# Designing a Minibinder for an Arginine-Rich Groove on a GAF Domain-Containing Protein

The target is a GAF domain-containing protein from Streptomyces, and the site poses a mixed chemical problem. A nonpolar strip, L115, P116 and L117, lies near M123 and W126, while F4 and P6 offer more greasy surface in the N-terminal loop. Around these sit many positive charges: R111, R112, R113, R125, R169 and K176. A binder has to cover the greasy parts while giving the arginines and the lysine suitable partners.

Target sequence: MPTFNPASGLHDTPEDPDLARRKELLPHLGLADGPVPQFDALARSLATAASELVGHQHLGTMVNIIQDDQHFVGLCLPAPTGGASQADTPATTSMRRMPLSEGWCVHTLHRRRALPLDDVHAMPRWSGNGAISRLRVQSYLGVPLIHRSTGVALGTICAISTVQNTWGRAGVELIKKFGEQGLDLIDHIAAEHQQTQRHVPEHPTPAGIPAPAADQRHAIGTNY

The binder is a 64-residue minibinder. Its second helix and the loop after it supply most of the starting contacts, with help from two strands.

Starting binder sequence: MIRVELNEEQYAEELEKRKKQLKELIEKGGSPEEILQAKADIQEMEFDLSVGDDGAPFVIYIPA

Predicted structure:
């Protein structure tokens, strides 16, 4: 199990053995780009279900794709802004990115198991985290998104709260259910992406070619 | 470090082994940092057992 740094009191960001494979895989799944409305809708559904479970609405929920930083491709802000994943603004766009040194999703990813933290201060590994002071997080619930056909860890679905919660087995079952829905959505997006690829000729884009290619359909040196 | 996957029974056996190792570390006057790390590892293993089998294997890391 990864440890914390007793000299600094900060958590250690765990190793990410899938990172190179994930970076190669994500474009093929159609997940290389920014937020997708369907992921925001899933985050809202999780926020509703988790709020019913814990009896309050102080929850933020995310679908997180993890590469060199954390990208919240799905986001539902807590009340009073919750329920409105409207058009992104510069402020909300910046809320969709987080360094790998913050939050617990890097641990959820490394564990490849659900992570129910009723109290983020309960153990040293969780309490040395900058998200506590920056976002005032008191509790966390997350599940990894393990890509079904490759076994590559893609990211997480998670909830955070400014109050402590008792997640229990009901919380773990809830987040795992949403993990499966997230993977269903990922599979759907990938299938749509592959159909789009069938109508576009394959071609290499040589390094140094100005974007866009002279042919906007990217047919420079059409494959074979 | 080497990642090792265990079933629940194997994981509980490893936990008891680590508790014995912690007891020995304390008795021989191990450093505060070593003791804190060993306690944290035990706490995490107890946490994982209390959640139970969520369809994923239990994992430990051992030195290469």
């Amino acid at each position: 199990m990864p440890t914390f740094n007793p000299a600094s009191g900060l958590h250690d960001t765990p190793e990410d053995p899938d990172l190179a494979r994930r970076k190669e895989l994500l474009p093929h799944l159609g997940l290389a780009d920014g937020p997708v409305p369907q992921f925001d809708a899933l985050a809202r559904s999780l926020a509703t279900a988790a709020s019913e479970l814990v009896g309050h609405q102080h929850l933020g929920t995310m679908v997180n794709i993890i590469q060199d930083d954390q990208h919240f491709v799905g986001l539902c802000l807590p009340a009073p802004t919750g329920g409105a994943s409207q058009a992104d603004t510069p402020a909300t766009t910046s809320m969709r990115r987080m360094p790998l040194s913050e939050g617990w999703c890097v641990h959820t990813l490394h564990r490849r198991r659900a992570l129910p933290l009723d109290d983020v201060h309960a153990m040293p590994r969780w309490s040395g985290n900058g998200a506590i002071s920056r976002l005032r997080v008191q509790s966390y619930l997350g599940v990894p998104l393990i890509h079904r056909s490759t076994g590559v860890a893609l990211g997480t679905i998670c909830a955070i709260s400014t109050v402590q919660n008792t997640w229990g087995r009901a919380g773990v079952e809830l987040i795992k259910k949403f993990g499966e829905q997230g993977l269903d959505l990922i599979d759907h997006i990938a299938a749509e992406h592959q159909q789009t690829q069938r109508h576009v000729p394959e071609h290499p884009t040589p390094a140094g070619i100005p974007a866009p290619a002279a042919d906007q359909r990217h047919a420079i040196g059409t494959n074979y | 470090m080497i990642r090792v996957e265990l079933n629940e029974e194997q994981y509980a056996e490893e936990l008891e082994k680590r508790k014995k190792q912690l007891k020995e570390l304390i008795e021989k006057g191990g450093s505060p940092e070593e003791i804190l790390q060993a306690k944290a590892d035990i706490q995490e293993m107890e946490f994982d057992l209390s959640v139970g089998d969520d369809g994923a294997p239990f994992v430990i890391y051992i030195p290469a």

Every structure and every verdict on binding here comes from computation; none has been measured at the bench. Each variant is built on the running best, which changes only when a variant does better in the calculation.

## Helix 2 beside the target's N-terminal loop

The first variant is L36->Y, on the binder's second helix. It is predicted to be neutral, so the running best keeps L36. Leucine packs against the target's F4 and P6, and tyrosine packs against the same two residues. A likely reason for the tie is that an aromatic ring can cover this greasy pair about as well as leucine does.

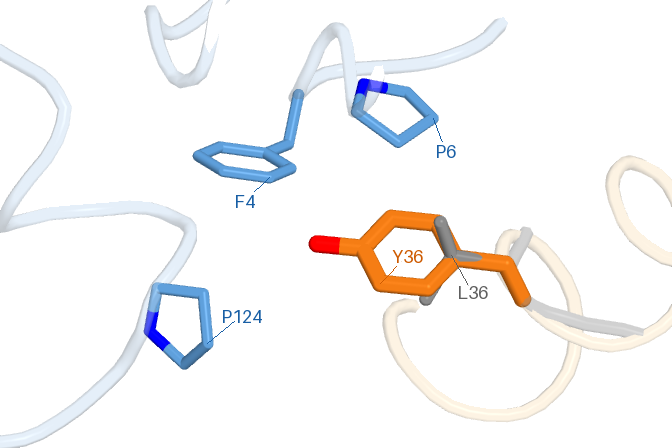
Close-up of L36->Y, with the old side chain in gray, the new one in orange and the target's F4, P6 and P124 in blue. Only one of the repeated predictions is pictured each time, with dashes for its possible hydrogen bonds; a bond that most other predictions lack is treated as absent in the text.

Next comes Q37->R/F58->M/Y61->F, one substitution on helix 2 and two on strand 2. The calculation neither favors nor disfavors it, and the running best stays put. Q37 packs on the target's T3 and its side chain hydrogen-bonds to the backbone of F4; R37 packs on P2 instead. M58 has only slight contact with R113, which F58 packs against. F61 still packs on M1 and H110 but loses the hydrogen bond to H110, as expected without tyrosine's hydroxyl. Elsewhere, the binder's E44 gains a salt bridge with R111, while F47 loses its packing on M123. These gains and losses may offset one another.

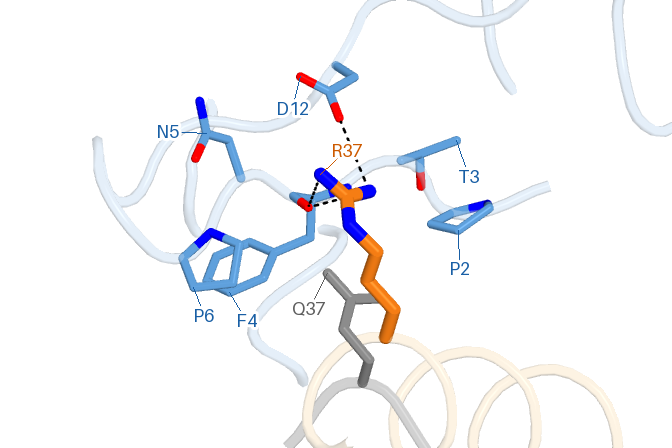
Close-up of Q37->R near the target's P2, T3, F4, N5, P6 and D12.

## Helix 2 among the arginines

D48->A changes a single residue near the end of helix 2. This variant is inferior by the score, and D48 remains. The aspartate forms a salt bridge with the target's R111. Alanine has no charge to offer, and the model no longer places the binder with confidence, so its new contacts can't be read. Losing a negative charge beside an arginine is the plausible cause.

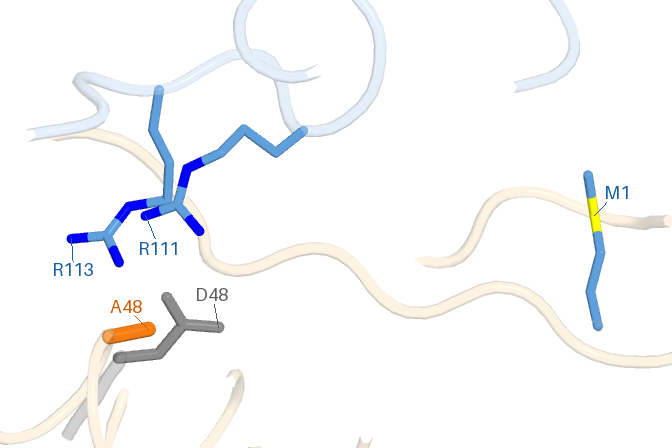
Close-up of D48->A near the target's M1, R111 and R113.

L36->Y/A40->V/E44->P places three substitutions along the same helix. Together they are disfavored by the calculation, and none is kept. In the running best, L36 packs on F4 and P6, A40 packs on F4, and E44 packs on R125 while forming a salt bridge with it. The variant has no reliable predicted placement to compare. L36->Y alone is neutral, so suspicion falls on the other two, especially E44->P: proline removes the charge and fits poorly inside a helix. The trio does not prove this.

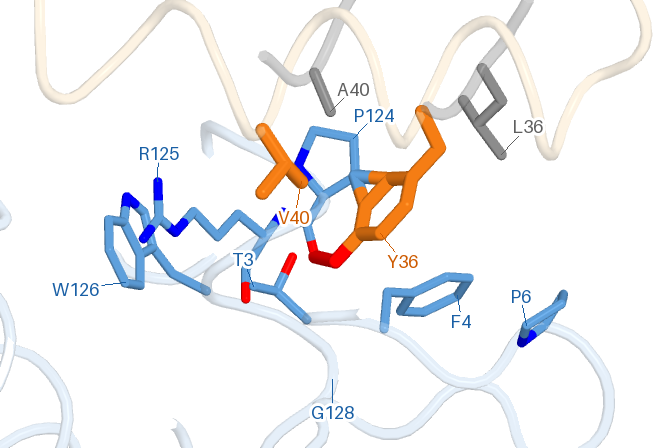
Close-up of L36->Y and A40->V near the target's T3, F4, P6, P124, R125, W126 and G128.

Q37->R/G55->V/I60->T spans helix 2, the loop and strand 2. It is predicted to be deleterious, leaving the running best unchanged. Q37 contributes the contacts with T3 and F4 already described, G55 only grazes K176, and I60 has no steady contact with the target. The variant's position is too uncertain to show replacement contacts. Q37->R also occurs in the neutral trio above, so it need not be the culprit, but the contacts do not say whether G55->V or I60->T is.

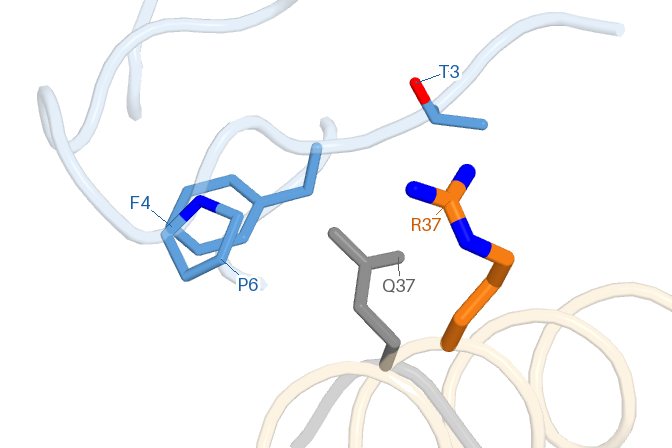
Close-up of Q37->R near the target's T3, F4 and P6.

Q37->D/E44->D/D48->M returns to three helix 2 positions. By the score it is inferior to the running best, which carries on as before. Here the model again gives no trustworthy arrangement of the new side chains. Replacing D48 with uncharged methionine removes the partner of R111, consistent with the result for D48->A. The shares of Q37->D and E44->D remain unknown.

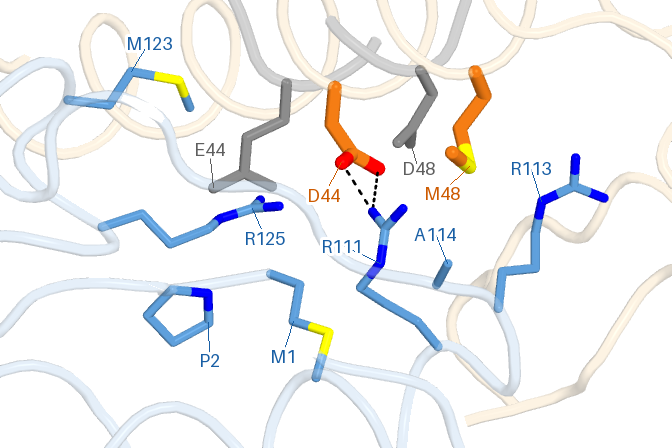
Close-up of E44->D and D48->M near the target's M1, P2, R111, R113, A114, M123 and R125.

## The loop beside R169 and V172

G52->P alters one residue in the loop that follows helix 2. The calculation strongly favors it, and P52 joins the running best. G52 makes a backbone hydrogen bond to the target's R113, which proline gives up. In exchange, P52 packs on R169 and V172. Other contacts shift too: R3 gains a salt bridge with D18, F47 packs on W126 and D54 packs on A114, while L36 loses F4 and Y61 loses M1. The new nonpolar contact with V172 probably contributes to the large predicted gain.

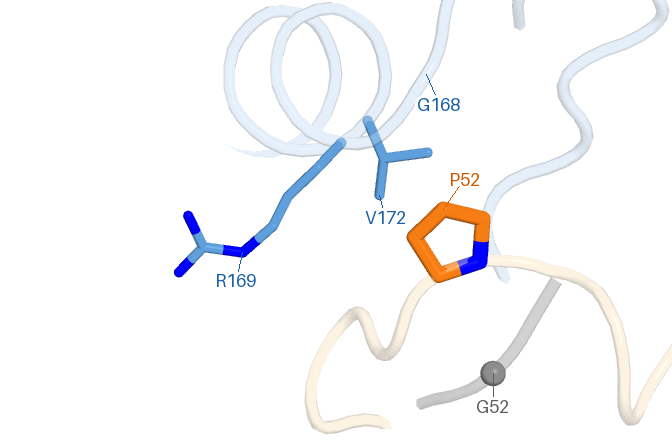
Close-up of G52->P, with the old binder laid onto the new pose, near the target's G168, R169 and V172.

## Helix 2 near M123 and R111

Q43->L swaps a polar side chain for a greasy one. It is predicted to be neutral, so Q43 stays. The glutamine packs on the target's M123, whereas the leucine only skims it, and the backbone hydrogen bond from A40 to R125 disappears. Extra greasiness seems to bring no benefit when it does not produce firmer packing.

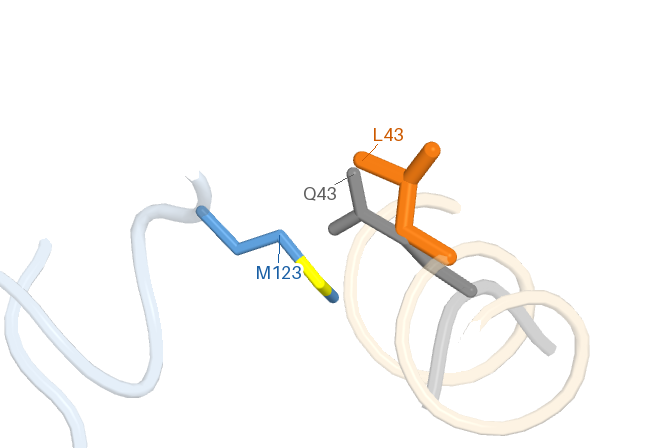
Close-up of Q43->L near the target's M123.

D48->E keeps the negative charge but lengthens the side chain. The score places it far below the running best, and D48 is retained. This is surprising from the local contacts alone: E48 holds the salt bridge with R111 and adds one with R113. Elsewhere, however, R3 loses its salt bridge with D18 and its packing on R112, and Q37 loses packing on P2, though Y61 regains M1. The longer acid may fit this spot poorly despite having the right charge.

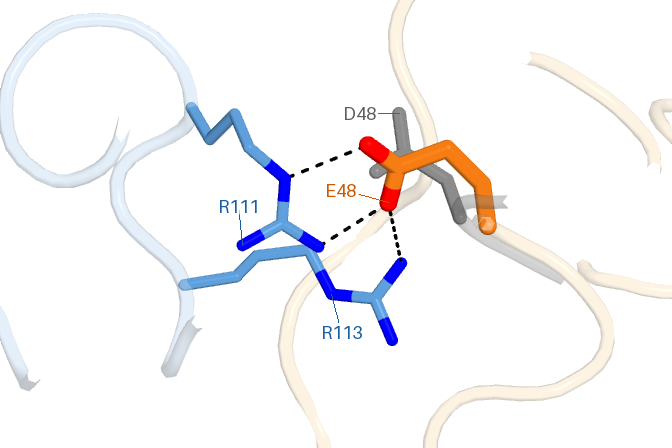
Close-up of D48->E near the target's R111 and R113.

## The strands beside H110

R3->Y/P52->G/Y61->D touches strand 1, the loop and strand 2. It is strongly disfavored by the calculation, and all three original residues stay. R3 pairs with D18 and packs on R112; Y3 packs on P17 and H110 instead. G52 only brushes R169 and V172, where P52 packs. Y61 packs on P17 and H110 and hydrogen-bonds to the backbone of H110, whereas D61 packs on M1 and hydrogen-bonds to H110. The whole pose shifts, and D53 picks up contacts with R113 and A114 that do not rescue the score. Losing P52's packing is a plausible part of the drop, but the three effects cannot be separated.

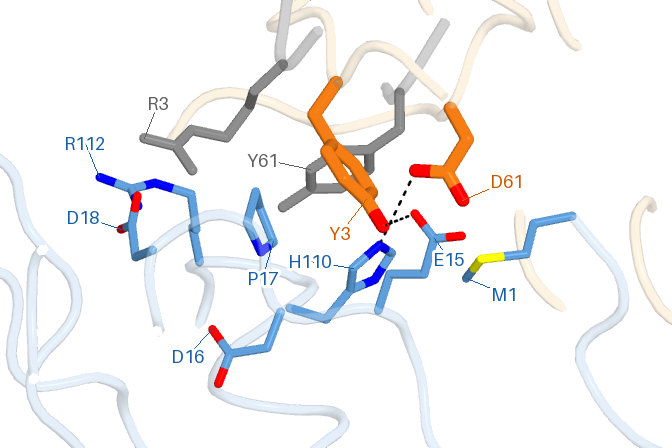
Close-up of R3->Y and Y61->D near the target's M1, E15, D16, P17, D18, H110 and R112.

## The loop from V51 to T56

V51->F enlarges a nonpolar side chain in the loop. The variant is predicted to be deleterious, and V51 stays. Valine packs on the target's P116, but phenylalanine finds no steady contact. F47 also loses packing on L115, and E44 loses a hydrogen bond to T3. Phenylalanine may simply be too large for the space valine uses.

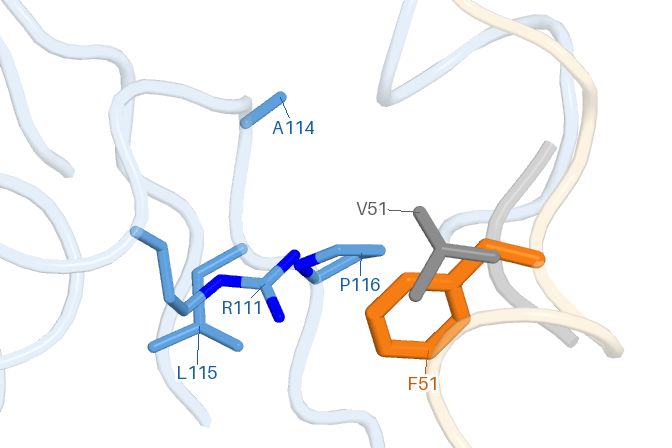
Close-up of V51->F near the target's R111, A114, L115 and P116.

L36->Y/D54->E/A56->T combines a helix 2 substitution with two in the loop. It is superior by the score, and all three enter the running best. Y36 packs on F4, where L36 was packing on P6. D54 has a salt bridge with R113 and contacts with A114; E54 instead pairs with R169, keeping its backbone hydrogen bond to K176. The neighboring D53 now contacts A114 and K176. T56 retains the backbone hydrogen bond to R113 and adds packing on it. Better use of the positive charges may explain the gain, though no single substitution can claim it.

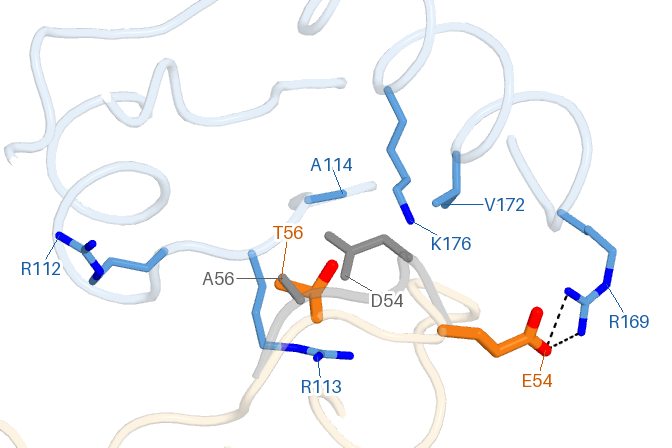
Close-up of D54->E and A56->T near the target's R112, R113, A114, R169, V172 and K176.

## The loop and strand 2 together

D53->G/F58->W/Y61->A changes one loop residue and two on strand 2. The calculation disfavors it by a wide margin, and the running best is untouched. D53 has a salt bridge with K176 and a side-chain hydrogen bond to the backbone of A114; G53 merely grazes R169. W58 packs on R113 just as F58 does. A61 has no steady contact, so Y61's packing on P17 and H110 is gone. R3 also loses its contacts with D18 and R112. The missing acid and missing aromatic ring are both reasonable suspects.

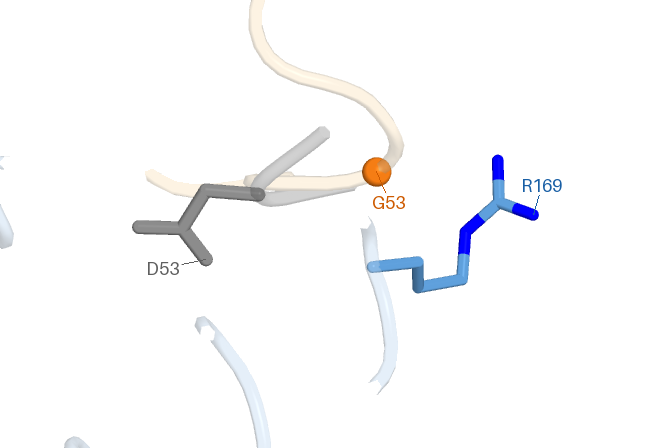
Close-up of D53->G, with the old binder laid onto the new pose, near the target's R169.

V51->Q/P52->V/D53->Y replaces three consecutive loop residues. It is far inferior by the score, so V51, P52 and D53 all remain. They supply packing on P116, packing on R169 and V172, and the salt bridge with K176, respectively. The modelled position of the variant is too unsure to reveal what takes their place. Losing D53's charge near K176 may matter, but the blame cannot be divided.

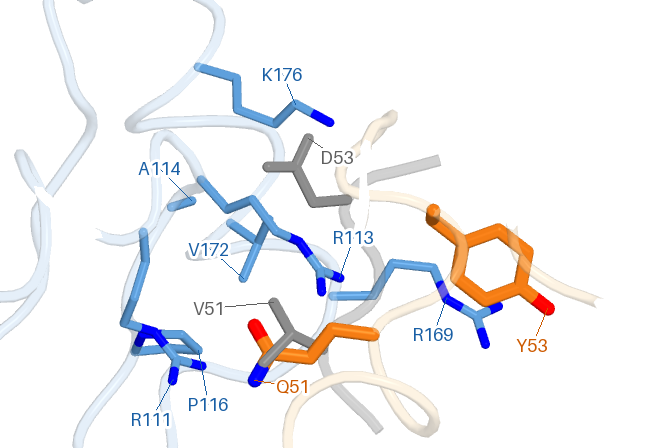
Close-up of V51->Q and D53->Y near the target's R111, R113, A114, P116, R169, V172 and K176.

## F47 and the greasy strip

M1->S/F47->S/E54->S puts serine at three separate places. The result is predicted to be deleterious, and none of the serines is kept. S1 gains a hydrogen bond to the target's E15, where M1 had only slight contact. F47 packs on L115, P116, L117, M123 and W126; S47 has no steady contact. S54 loses the salt bridge with R169. Small, polar serine is a poor substitute for phenylalanine against so greasy a surface, which probably accounts for part of the loss.

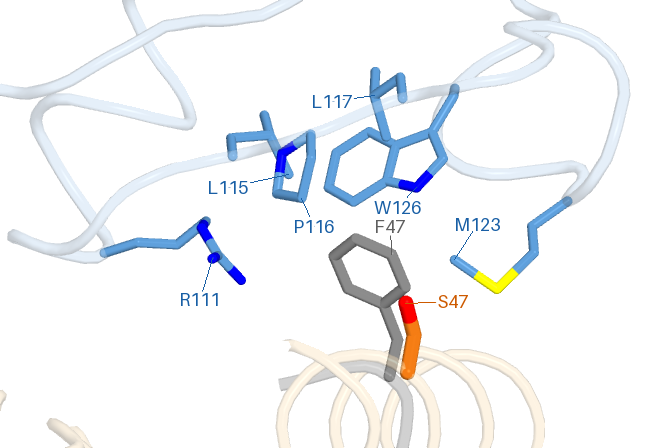
Close-up of F47->S near the target's R111, L115, P116, L117, M123 and W126.

## Helix 2 from residue 37 to 44

Q37->E/A40->V/E44->D adjusts three positions on helix 2. The calculation favors this variant, and all three substitutions join the running best. E37 packs on P2 and T3 and hydrogen-bonds to T3, including its backbone, while giving up Q37's hydrogen bond to the backbone of F4. V40 packs on T3 and P124, where A40 has only slight contact with T3. D44 preserves E44's packing and salt bridge with R125. V40's larger nonpolar surface may help, but the trio does not isolate it. A40->V and E44->D each appear earlier in a disfavored combination, a reminder that partners and background matter.

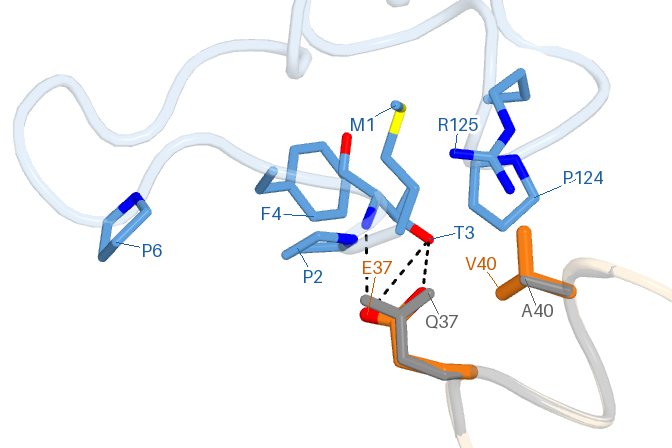
Close-up of Q37->E and A40->V near the target's M1, P2, T3, F4, P6, P124 and R125.

## The overall best

The last running best is the overall best, and the calculation strongly favors it over the starting design. It carries L36->Y, Q37->E, A40->V, E44->D, G52->P, D54->E and A56->T.

Final binder sequence: MIRVELNEEQYAEELEKRKKQLKELIEKGGSPEEIYEAKVDIQDMEFDLSVPDEGTPFVIYIPA

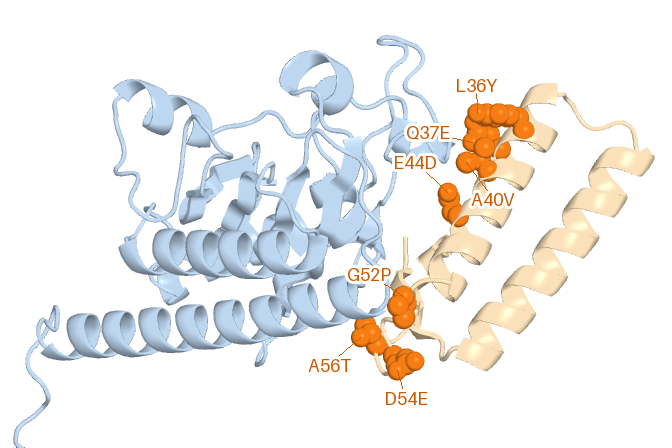
The whole final complex, with the target in pale blue, the binder in pale orange and the side chains that differ from the start shown as orange spheres.

## What this target wants from a binder

The predictions favor a binder that sets acids against the target's positive charges and nonpolar side chains against its greasy strip. The clearest position is 48. Aspartate there pairs with R111, and both alanine and the longer glutamate score worse on their own, so charge and size both seem to count. Acids at 41 and 44 face R125, and those at 53 and 54 serve K176 and R169. Position 41 is never tested, and the evidence at the other three comes only from combinations.

At position 47, the predicted contacts favor a large aromatic residue against L115, P116, L117, M123 and W126, although serine is tried there only alongside other changes. Position 51 favors valine over bulky phenylalanine. Position 52 favors proline over glycine, the best-supported single gain. Near the N-terminal loop, position 36 accepts leucine or tyrosine, and valine at 40 belongs to a favored combination. Extra greasiness at 43 brings no predicted benefit.

On the strands, R3 near D18 and Y61 near H110 look worth keeping, with less certainty because their replacements always come in groups. Phenylalanine at 61 is tolerated in a neutral trio, while aspartate and alanine appear only in strongly disfavored ones. The main things to avoid are removing the acid at 48, lengthening it, or overfilling the space at 51. A new local contact is not enough by itself: D48->E gains a salt bridge and still scores far worse.